The target is a bacterial DUF1653 domain-containing protein: MTLHARCGMLAPPTRQSPEEPAMTTPGIYQHFRNRQLYQVIGTAAHSETHEPLVMYRALYGDYGLWARPAAMFAETVEHEGRQVPRFALVKAL

The starting design is a 63-residue helical minibinder: MNKAEKVRLKFIIIVEILGLFLQKGEITEEEFRRFVRLMAEVRRRNPTEESLIEAFLEILREI

Predicted complex (target, then binder):
């Protein structure tokens, strides 16, 4: 092991990169079109790419568990001439 | 699943979520029992997924 061979140089004190993607608030969400409810359980990091994934459960059908890139989960969409969240937070858990 | 099974499952899952609000301290044990009783009454009077969702949304507004 050569951890001590790692240069003791710190990354320069730079302006932080854009803040890491915001964690999606766990809670009950409603889809803009079909009005179905989903429970967001939390946000996971993809084990290989570290991409943040929102983990959520459909509260209908087979009540399946899903994962979606956090940016895509948080997207707005045009609906009836307005920009609305694809998944609107109803109540935080 | 048939319609009745979907209604039963939705009811169970809603009660589970209300239990999470109780566990987090967002509602009291008295409120939890009241909300479960409300959900049960809605299910008895109008056993549809739509009626359960409407009642659940109303409860969420109170929390």
């Amino acid at each position: 092991m050569t951890l001590h061979a790692r240069c003791g140089m710190l990354a320069p004190p730079t302006r932080q990169s854009p803040e890491e993607p915001a964690m999606t608030t766990p809670g009950i969400y409603q889809h803009f079109r079909n009005r179905q409810l989903y429970q967001v359980i939390g946000t996971a990091a993809h084990s290989e790419t570290h991409e943040p994934l929102v983990m959520y459960r459909a509260l209908y059908g087979d009540y399946g568990l899903w994962a979606r890139p956090a940016a895509m989960f948080a997207e707005t969409v045009e609906h009836e001439g307005r920009q609305v969240p694809r998944f609107a937070l109803v109540k935080a858990l | 699943m048939n319609k009745a099974e979907k209604v039963r499952l939705k009811f169970i899952i809603i009660v589970e979520i209300l239990g999470l609000f109780l566990q987090k301290g967002e509602i009291t044990e008295e409120e939890f029992r009241r909300f479960v009783r409300l959900m049960a009454e809605v299910r008895r009077r109008n056993p549809t997924e739509e009626s359960l969702i409407e009642a659940f949304l109303e409860i969420l507004r109170e929390i």

The site spans the target's strands and nearby loops. Target I28, L37 and V90 offer a nonpolar strand surface, accompanied by the polar Q36, Q39 and R57. A target loop presents L59 and Y63, and the chain ends in K91, A92 and L93.

Binder helix 1 meets target Y63 through L9, K10 and I13, pairs E16 with target R57, rests I17 against target I28, Q39 and L59, and reaches target L93 through L20, F21 and K24. Binder helix 3 covers the strands with I53, F56, L57 and L60. All structures and effects on binding described here are computed, not measured.

The first step, F21->V in binder helix 1, sharply decreases predicted affinity. The phenylalanine lies against target K91 and L93, whereas with valine the binder cannot be placed reliably on the target. A short, branched side chain probably cannot fill the space the ring occupies. The starting design stays.

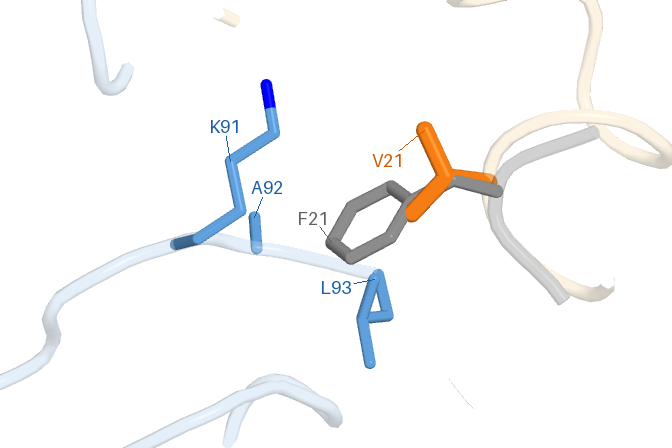
Binder F21->V beside target K91, A92 and L93, with the old side chain in gray, the new one in orange and target residues in blue. Here and below, any dashes link polar atoms that lie close in one sampled model; the discussion ignores those that don't recur across predictions.

K24->L, near the end of the same helix, is expected to reduce affinity. Both side chains touch target L93, but only lysine also donates a hydrogen bond to its backbone. Nonpolar contact alone seems a poor exchange for that polar link, and K24 is kept.

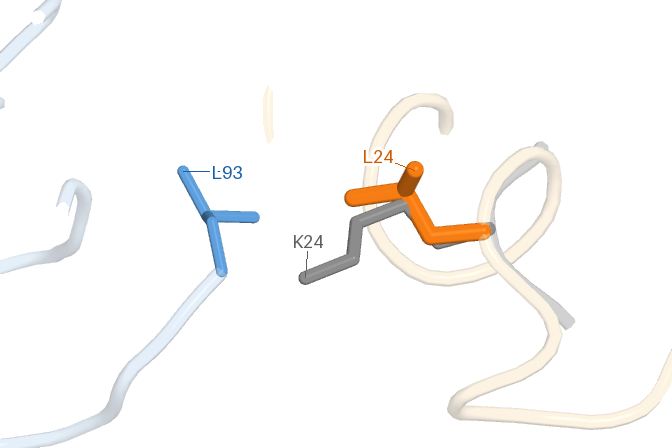
Binder K24->L next to target L93.

For E26->Q, in the binder loop after helix 1, the predicted effect is positive. Glutamate has no lasting contact with the target, while glutamine hydrogen-bonds to the backbone of target A92 and leans on L93. Its neutral amide can donate a hydrogen bond, which a carboxylate cannot, and this plausibly explains the gain. Although the backbone of binder I63 loses its bond to target K91, the variant becomes the best design so far.

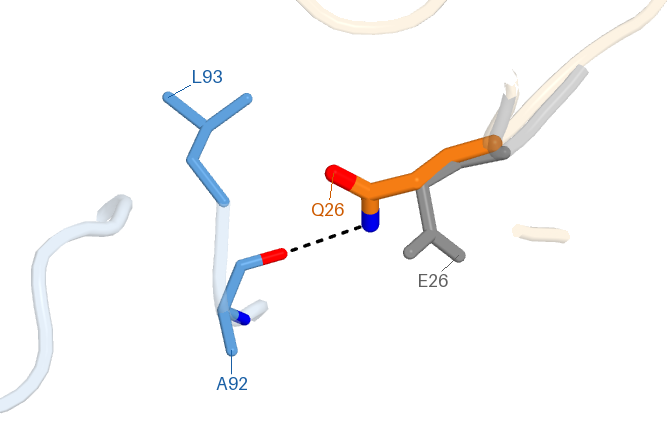
Binder E26->Q with target A92 and L93.

L60->F in binder helix 3 is predicted to be very damaging. In the best design so far, leucine sits against target I28, V90 and K91, and its backbone hydrogen-bonds to K91. Phenylalanine keeps those neighbours but loses the bond, and binder F56 comes away from target L37. The larger ring may prevent the helix from seating properly, so leucine stays.

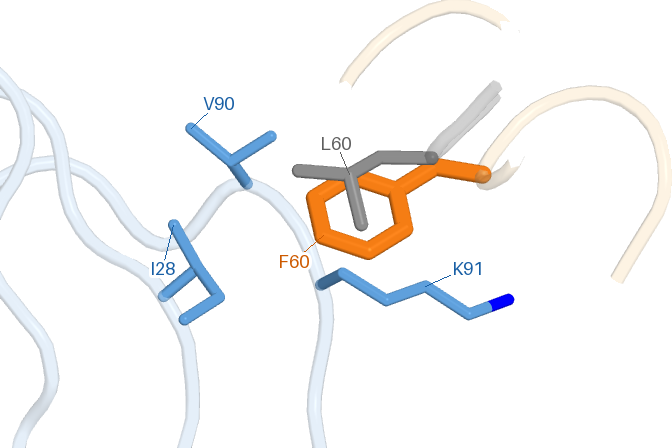
Binder L60->F among target I28, V90 and K91.

With K10->Y in binder helix 1, the design ranks far worse. Lysine hydrogen-bonds to the backbone of target L59, and tyrosine merely rests against that residue. A flexible donor appears to suit this target loop better than a rigid ring does. The replacement is dropped.

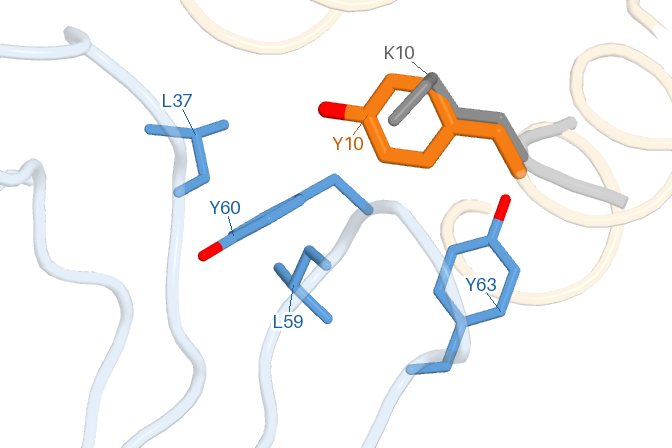
Binder K10->Y near target L37, L59, Y60 and Y63.

Predicted affinity decreases with L20->Y, also in binder helix 1. Leucine and tyrosine both contact target L93, so the contacts do not explain the difference. The added bulk and hydroxyl find no new partner, and L20 remains.

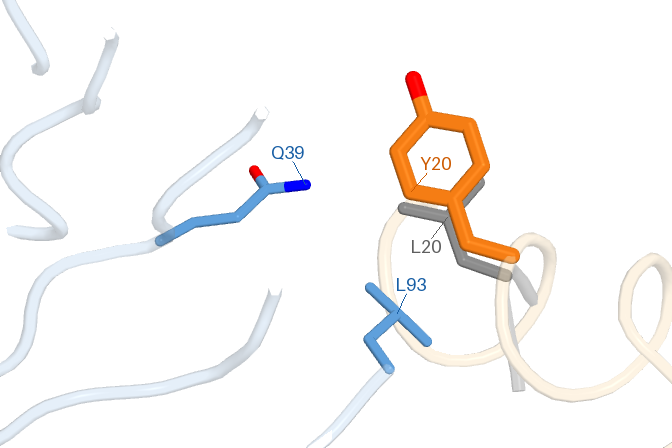
Binder L20->Y with target Q39 and L93.

The replacement L60->Y has a strongly negative predicted effect. Where binder L60 fits against target I28, V90 and K91, the tyrosine variant yields no dependable model of the complex. Taken with the phenylalanine result, this suggests that the spot accommodates aromatic rings poorly. Leucine is retained.

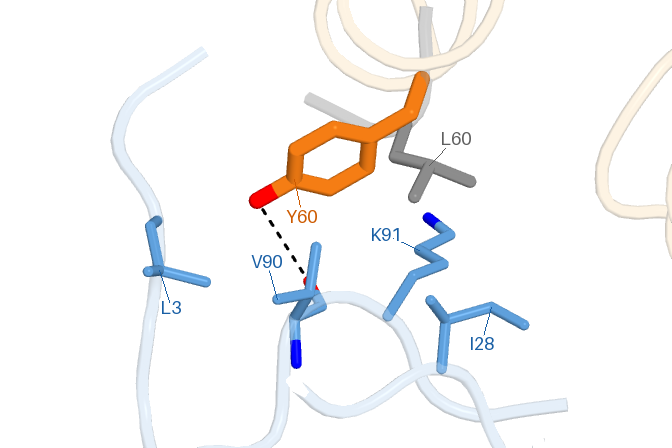
Binder L60->Y among target L3, I28, V90 and K91.

I13->L in binder helix 1 is expected to enhance affinity. Isoleucine touches only target Y63, whereas leucine also reaches target R57 and L59. Elsewhere, binder M1 now meets target D62, binder K6 lies against target Y63, and binder E49 hydrogen-bonds to that tyrosine. The two side chains are the same size, so the likely cause is shape: branching farther from the backbone may let the helix settle against the target loop. L13 is carried forward with Q26.

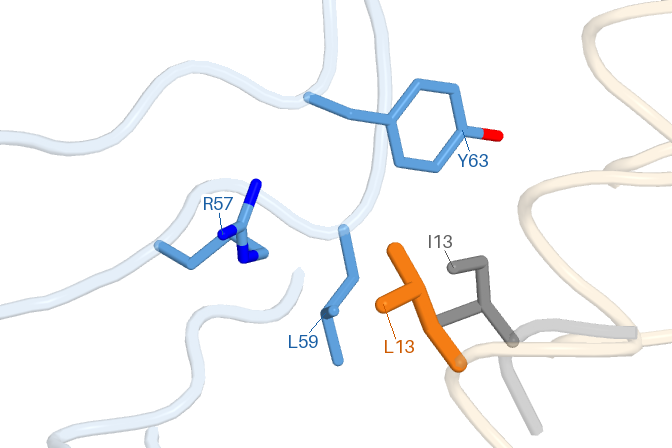
Binder I13->L facing target R57, L59 and Y63.

F21->M ranks far worse than the best design so far. Methionine keeps the contact with target L93 but gives up target K91. The surroundings shift too, as binder I17 gains contact with target L93 and binder L20 loses it. Hydrophobic character apparently does not suffice without the broad, flat ring, and F21 stays.

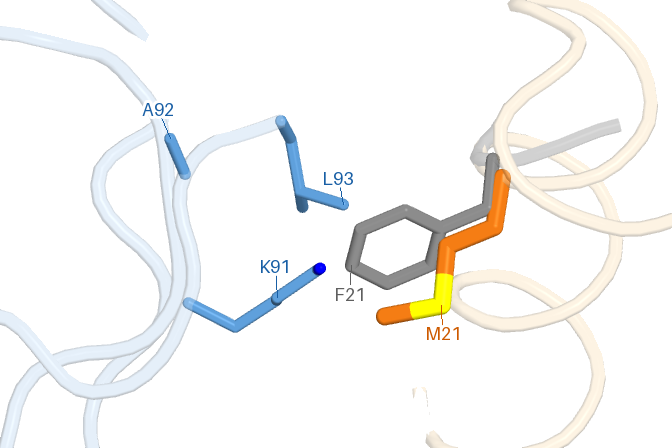
Binder F21->M beside target K91, A92 and L93.

At the same binder position, F21->K is predicted to be highly damaging. Phenylalanine's contacts with target K91 and L93 give way to a complex too uncertain to interpret. Lysine lacks the ring, as valine and methionine do, and its charge may be an added burden near target K91. It is not adopted.

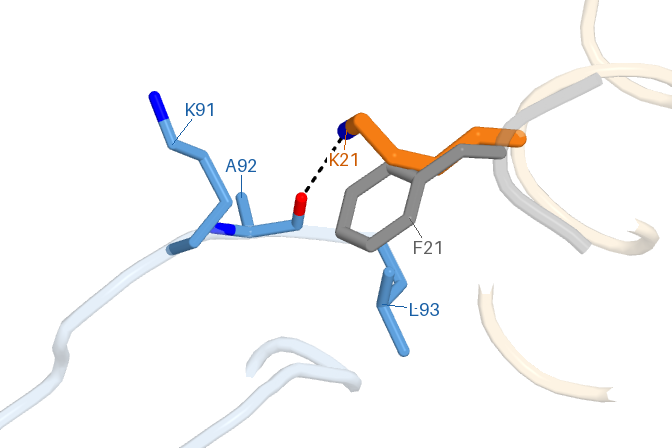
Binder F21->K beside target K91, A92 and L93.

F56->S in binder helix 3 brings a large decrease in predicted affinity. Phenylalanine covers target I28 and L37, while serine only grazes L37, and binder L13 also loses target L59. A small polar side chain probably leaves this nonpolar strand surface poorly covered, so F56 is kept.

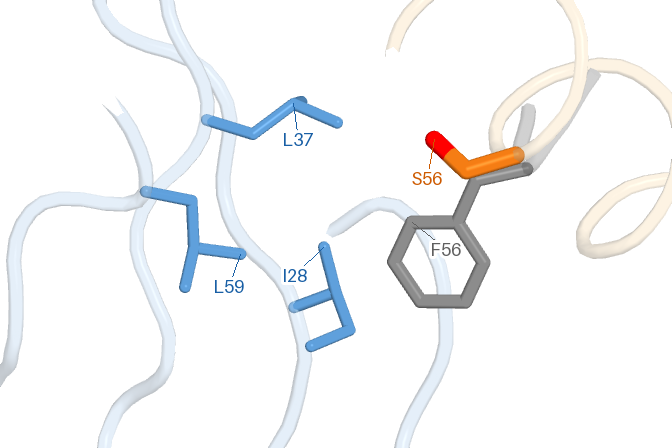
Binder F56->S with target I28, L37 and L59.

At the binder's N-terminus, M1->K is expected to reduce affinity greatly. Methionine lies against target D62 and Y63, but lysine finds no consistent partner, even with that aspartate available. Binder K6 also loses its contact with target Y63, and binder K10 its hydrogen bond to it. Methionine may help organize the binder around this tyrosine, and it stays.

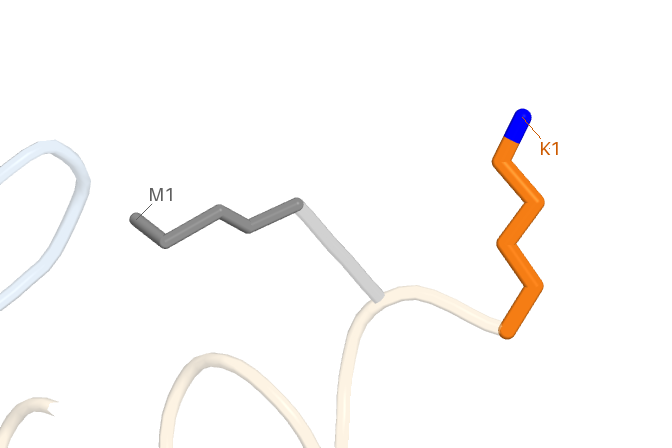
Binder M1->K, with the old binder laid onto the new pose and no target residue close enough to draw.

R44->N in binder helix 2 is predicted to be tolerated, with the ranking about the same. Neither residue engages the target in a sustained way, which fits the lack of effect. The best design so far keeps R44.

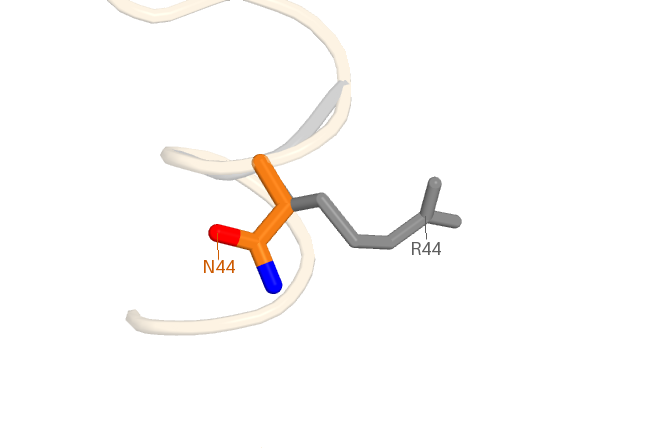
Binder R44->N, with the old binder overlaid on the new pose and no target residue near enough to show.

I53->R in binder helix 3 is predicted to be advantageous. Arginine preserves isoleucine's contact with target L37 and adds a hydrogen bond to target Q36. Its long aliphatic stem and polar tip seem suited to these adjacent nonpolar and polar residues. Meanwhile binder K6 gains a hydrogen bond to the backbone of target G61, and binder K10 loses one to target Y63, so the benefit may not be purely local. R53 joins L13 and Q26.

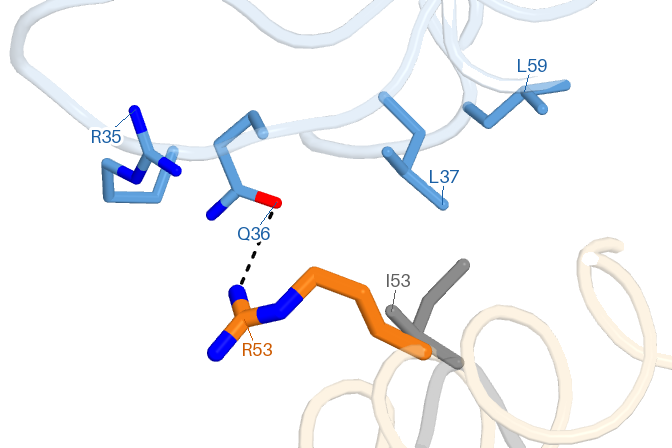
Binder I53->R near target R35, Q36, L37 and L59.

One helical turn along, L57->V leaves predicted affinity essentially unchanged. Binder L57 touches target L37 and V90, and the shorter valine reaches only L37. Binder R53 also moves its hydrogen bond from target Q36 to the backbone of target R35. The V90 contact looks dispensable at this position, but with no gain, leucine remains.

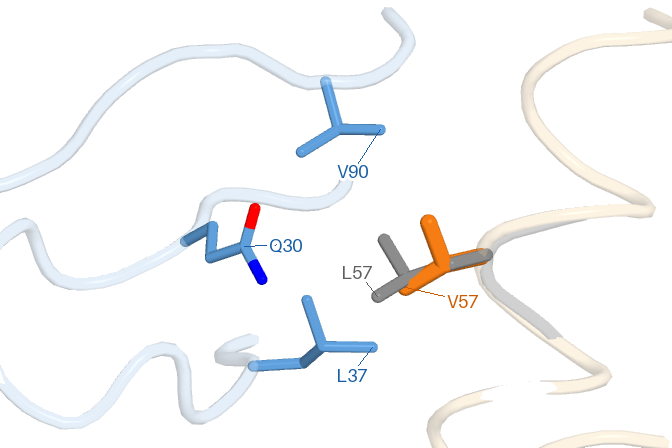
Binder L57->V with target Q30, L37 and V90.

The predicted effect of L9->M in binder helix 1 is neutral. Either side chain lies against target Y63. Binder M1 picks up contact with that tyrosine, and binder K6 trades its hydrogen bond to target G61 for one from its own backbone to target Y63. These shifts appear to balance, and L9 is retained.

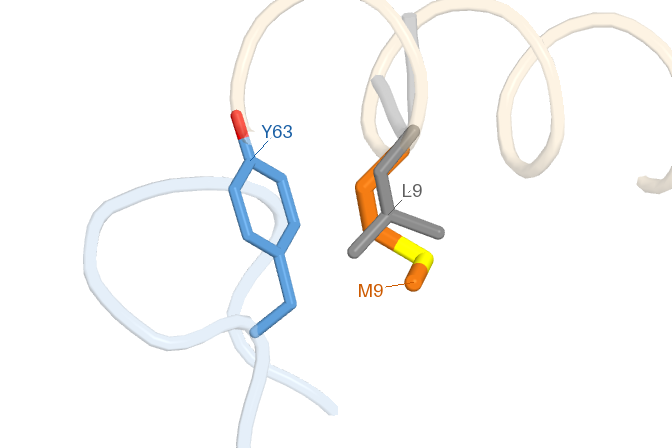
Binder L9->M next to target Y63.

With R53->N, the design ranks about the same. Asparagine lacks arginine's hydrogen bond to target Q36 and hardly reaches target L37, so the contacts do not account for the even result. This cautions against crediting arginine's earlier gain to that bond alone. What the two residues share, unlike isoleucine, is polarity. Binder R53 stays.

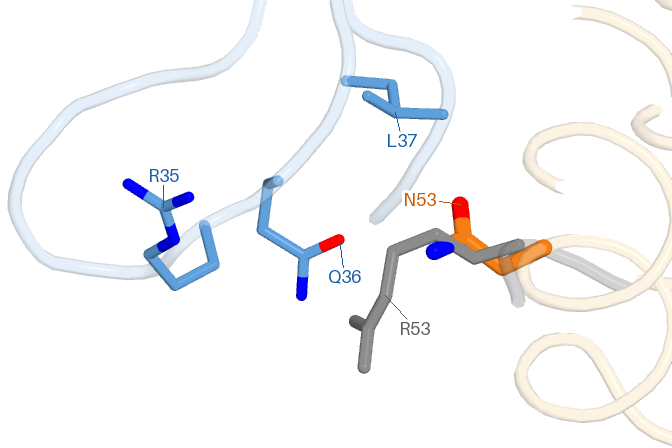
Binder R53->N near target R35, Q36 and L37.

I63->M, at the binder's C-terminus, is expected to make little difference to affinity. Both residues rest against target K91, suggesting that the exact nonpolar shape matters little here. The replacement is not carried forward.

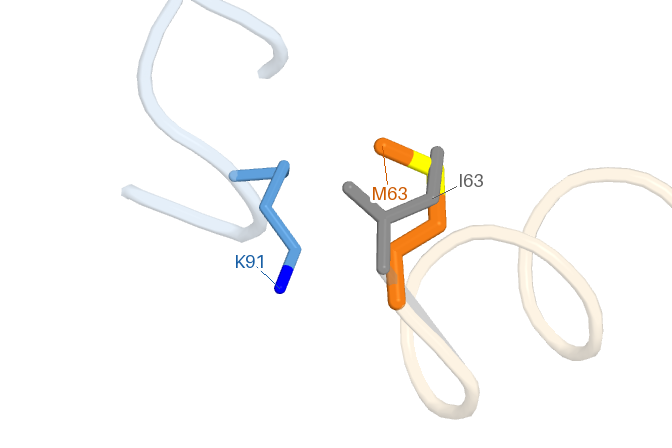
Binder I63->M next to target K91.

L60->Y, now in a binder that also carries L13 and R53, decreases predicted affinity steeply. Tyrosine touches target V90 and K91 but loses leucine's contact with target I28. As with the earlier aromatic replacements here, a poor fit of the ring is the likely cause, and leucine is kept.

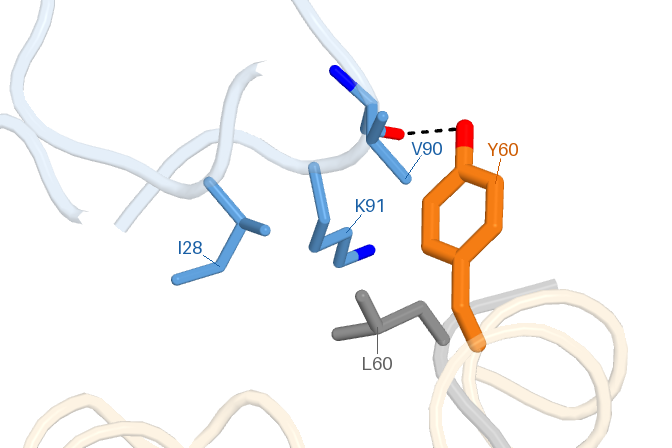
Binder L60->Y among target I28, V90 and K91.

The best design overall carries I13->L/E26->Q/I53->R, ranks far better than the start and has a confidently predicted interface: MNKAEKVRLKFILIVEILGLFLQKGQITEEEFRRFVRLMAEVRRRNPTEESLREAFLEILREI

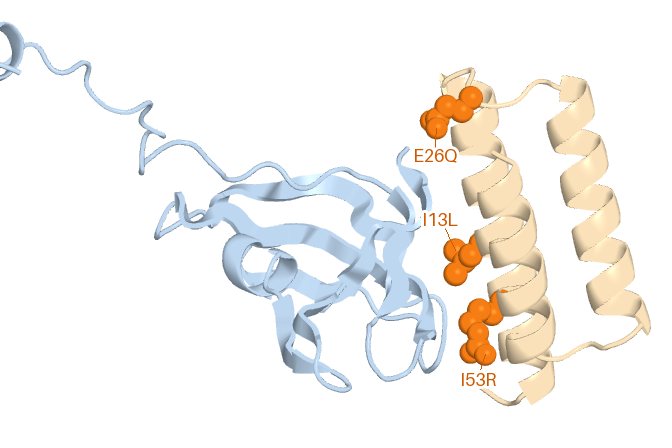
The whole final complex, with the target in pale blue, the binder in pale orange and the side chains of I13->L/E26->Q/I53->R as orange spheres.

The predictions favor a binder that covers the target's strands and chain end with closely fitted nonpolar side chains. That means phenylalanine at binder position 56 over target I28 and L37, leucine at 60 against target I28, V90 and K91, and phenylalanine at 21 against target K91 and L93. Binder I17 also lies in this interface, though it is never varied. At the target loop bearing L59 and Y63, the preferred binder residues are leucine at 13 and methionine at 1.

Around these, the models favor hydrogen-bond donors that reach the target's backbone, notably binder K10 to target L59 and binder Q26 to target A92. Lysine is preferred to leucine at binder position 24, although its hydrogen bond is absent from the final model. Binder position 53 appears best served by a polar residue, while 9, 44, 57 and 63 accept the replacements tried.

The changes to avoid in the binder, on these predictions, are aromatic rings at 10, 20 and 60, loss of the rings at 21 and 56, and lysine in place of the N-terminal methionine.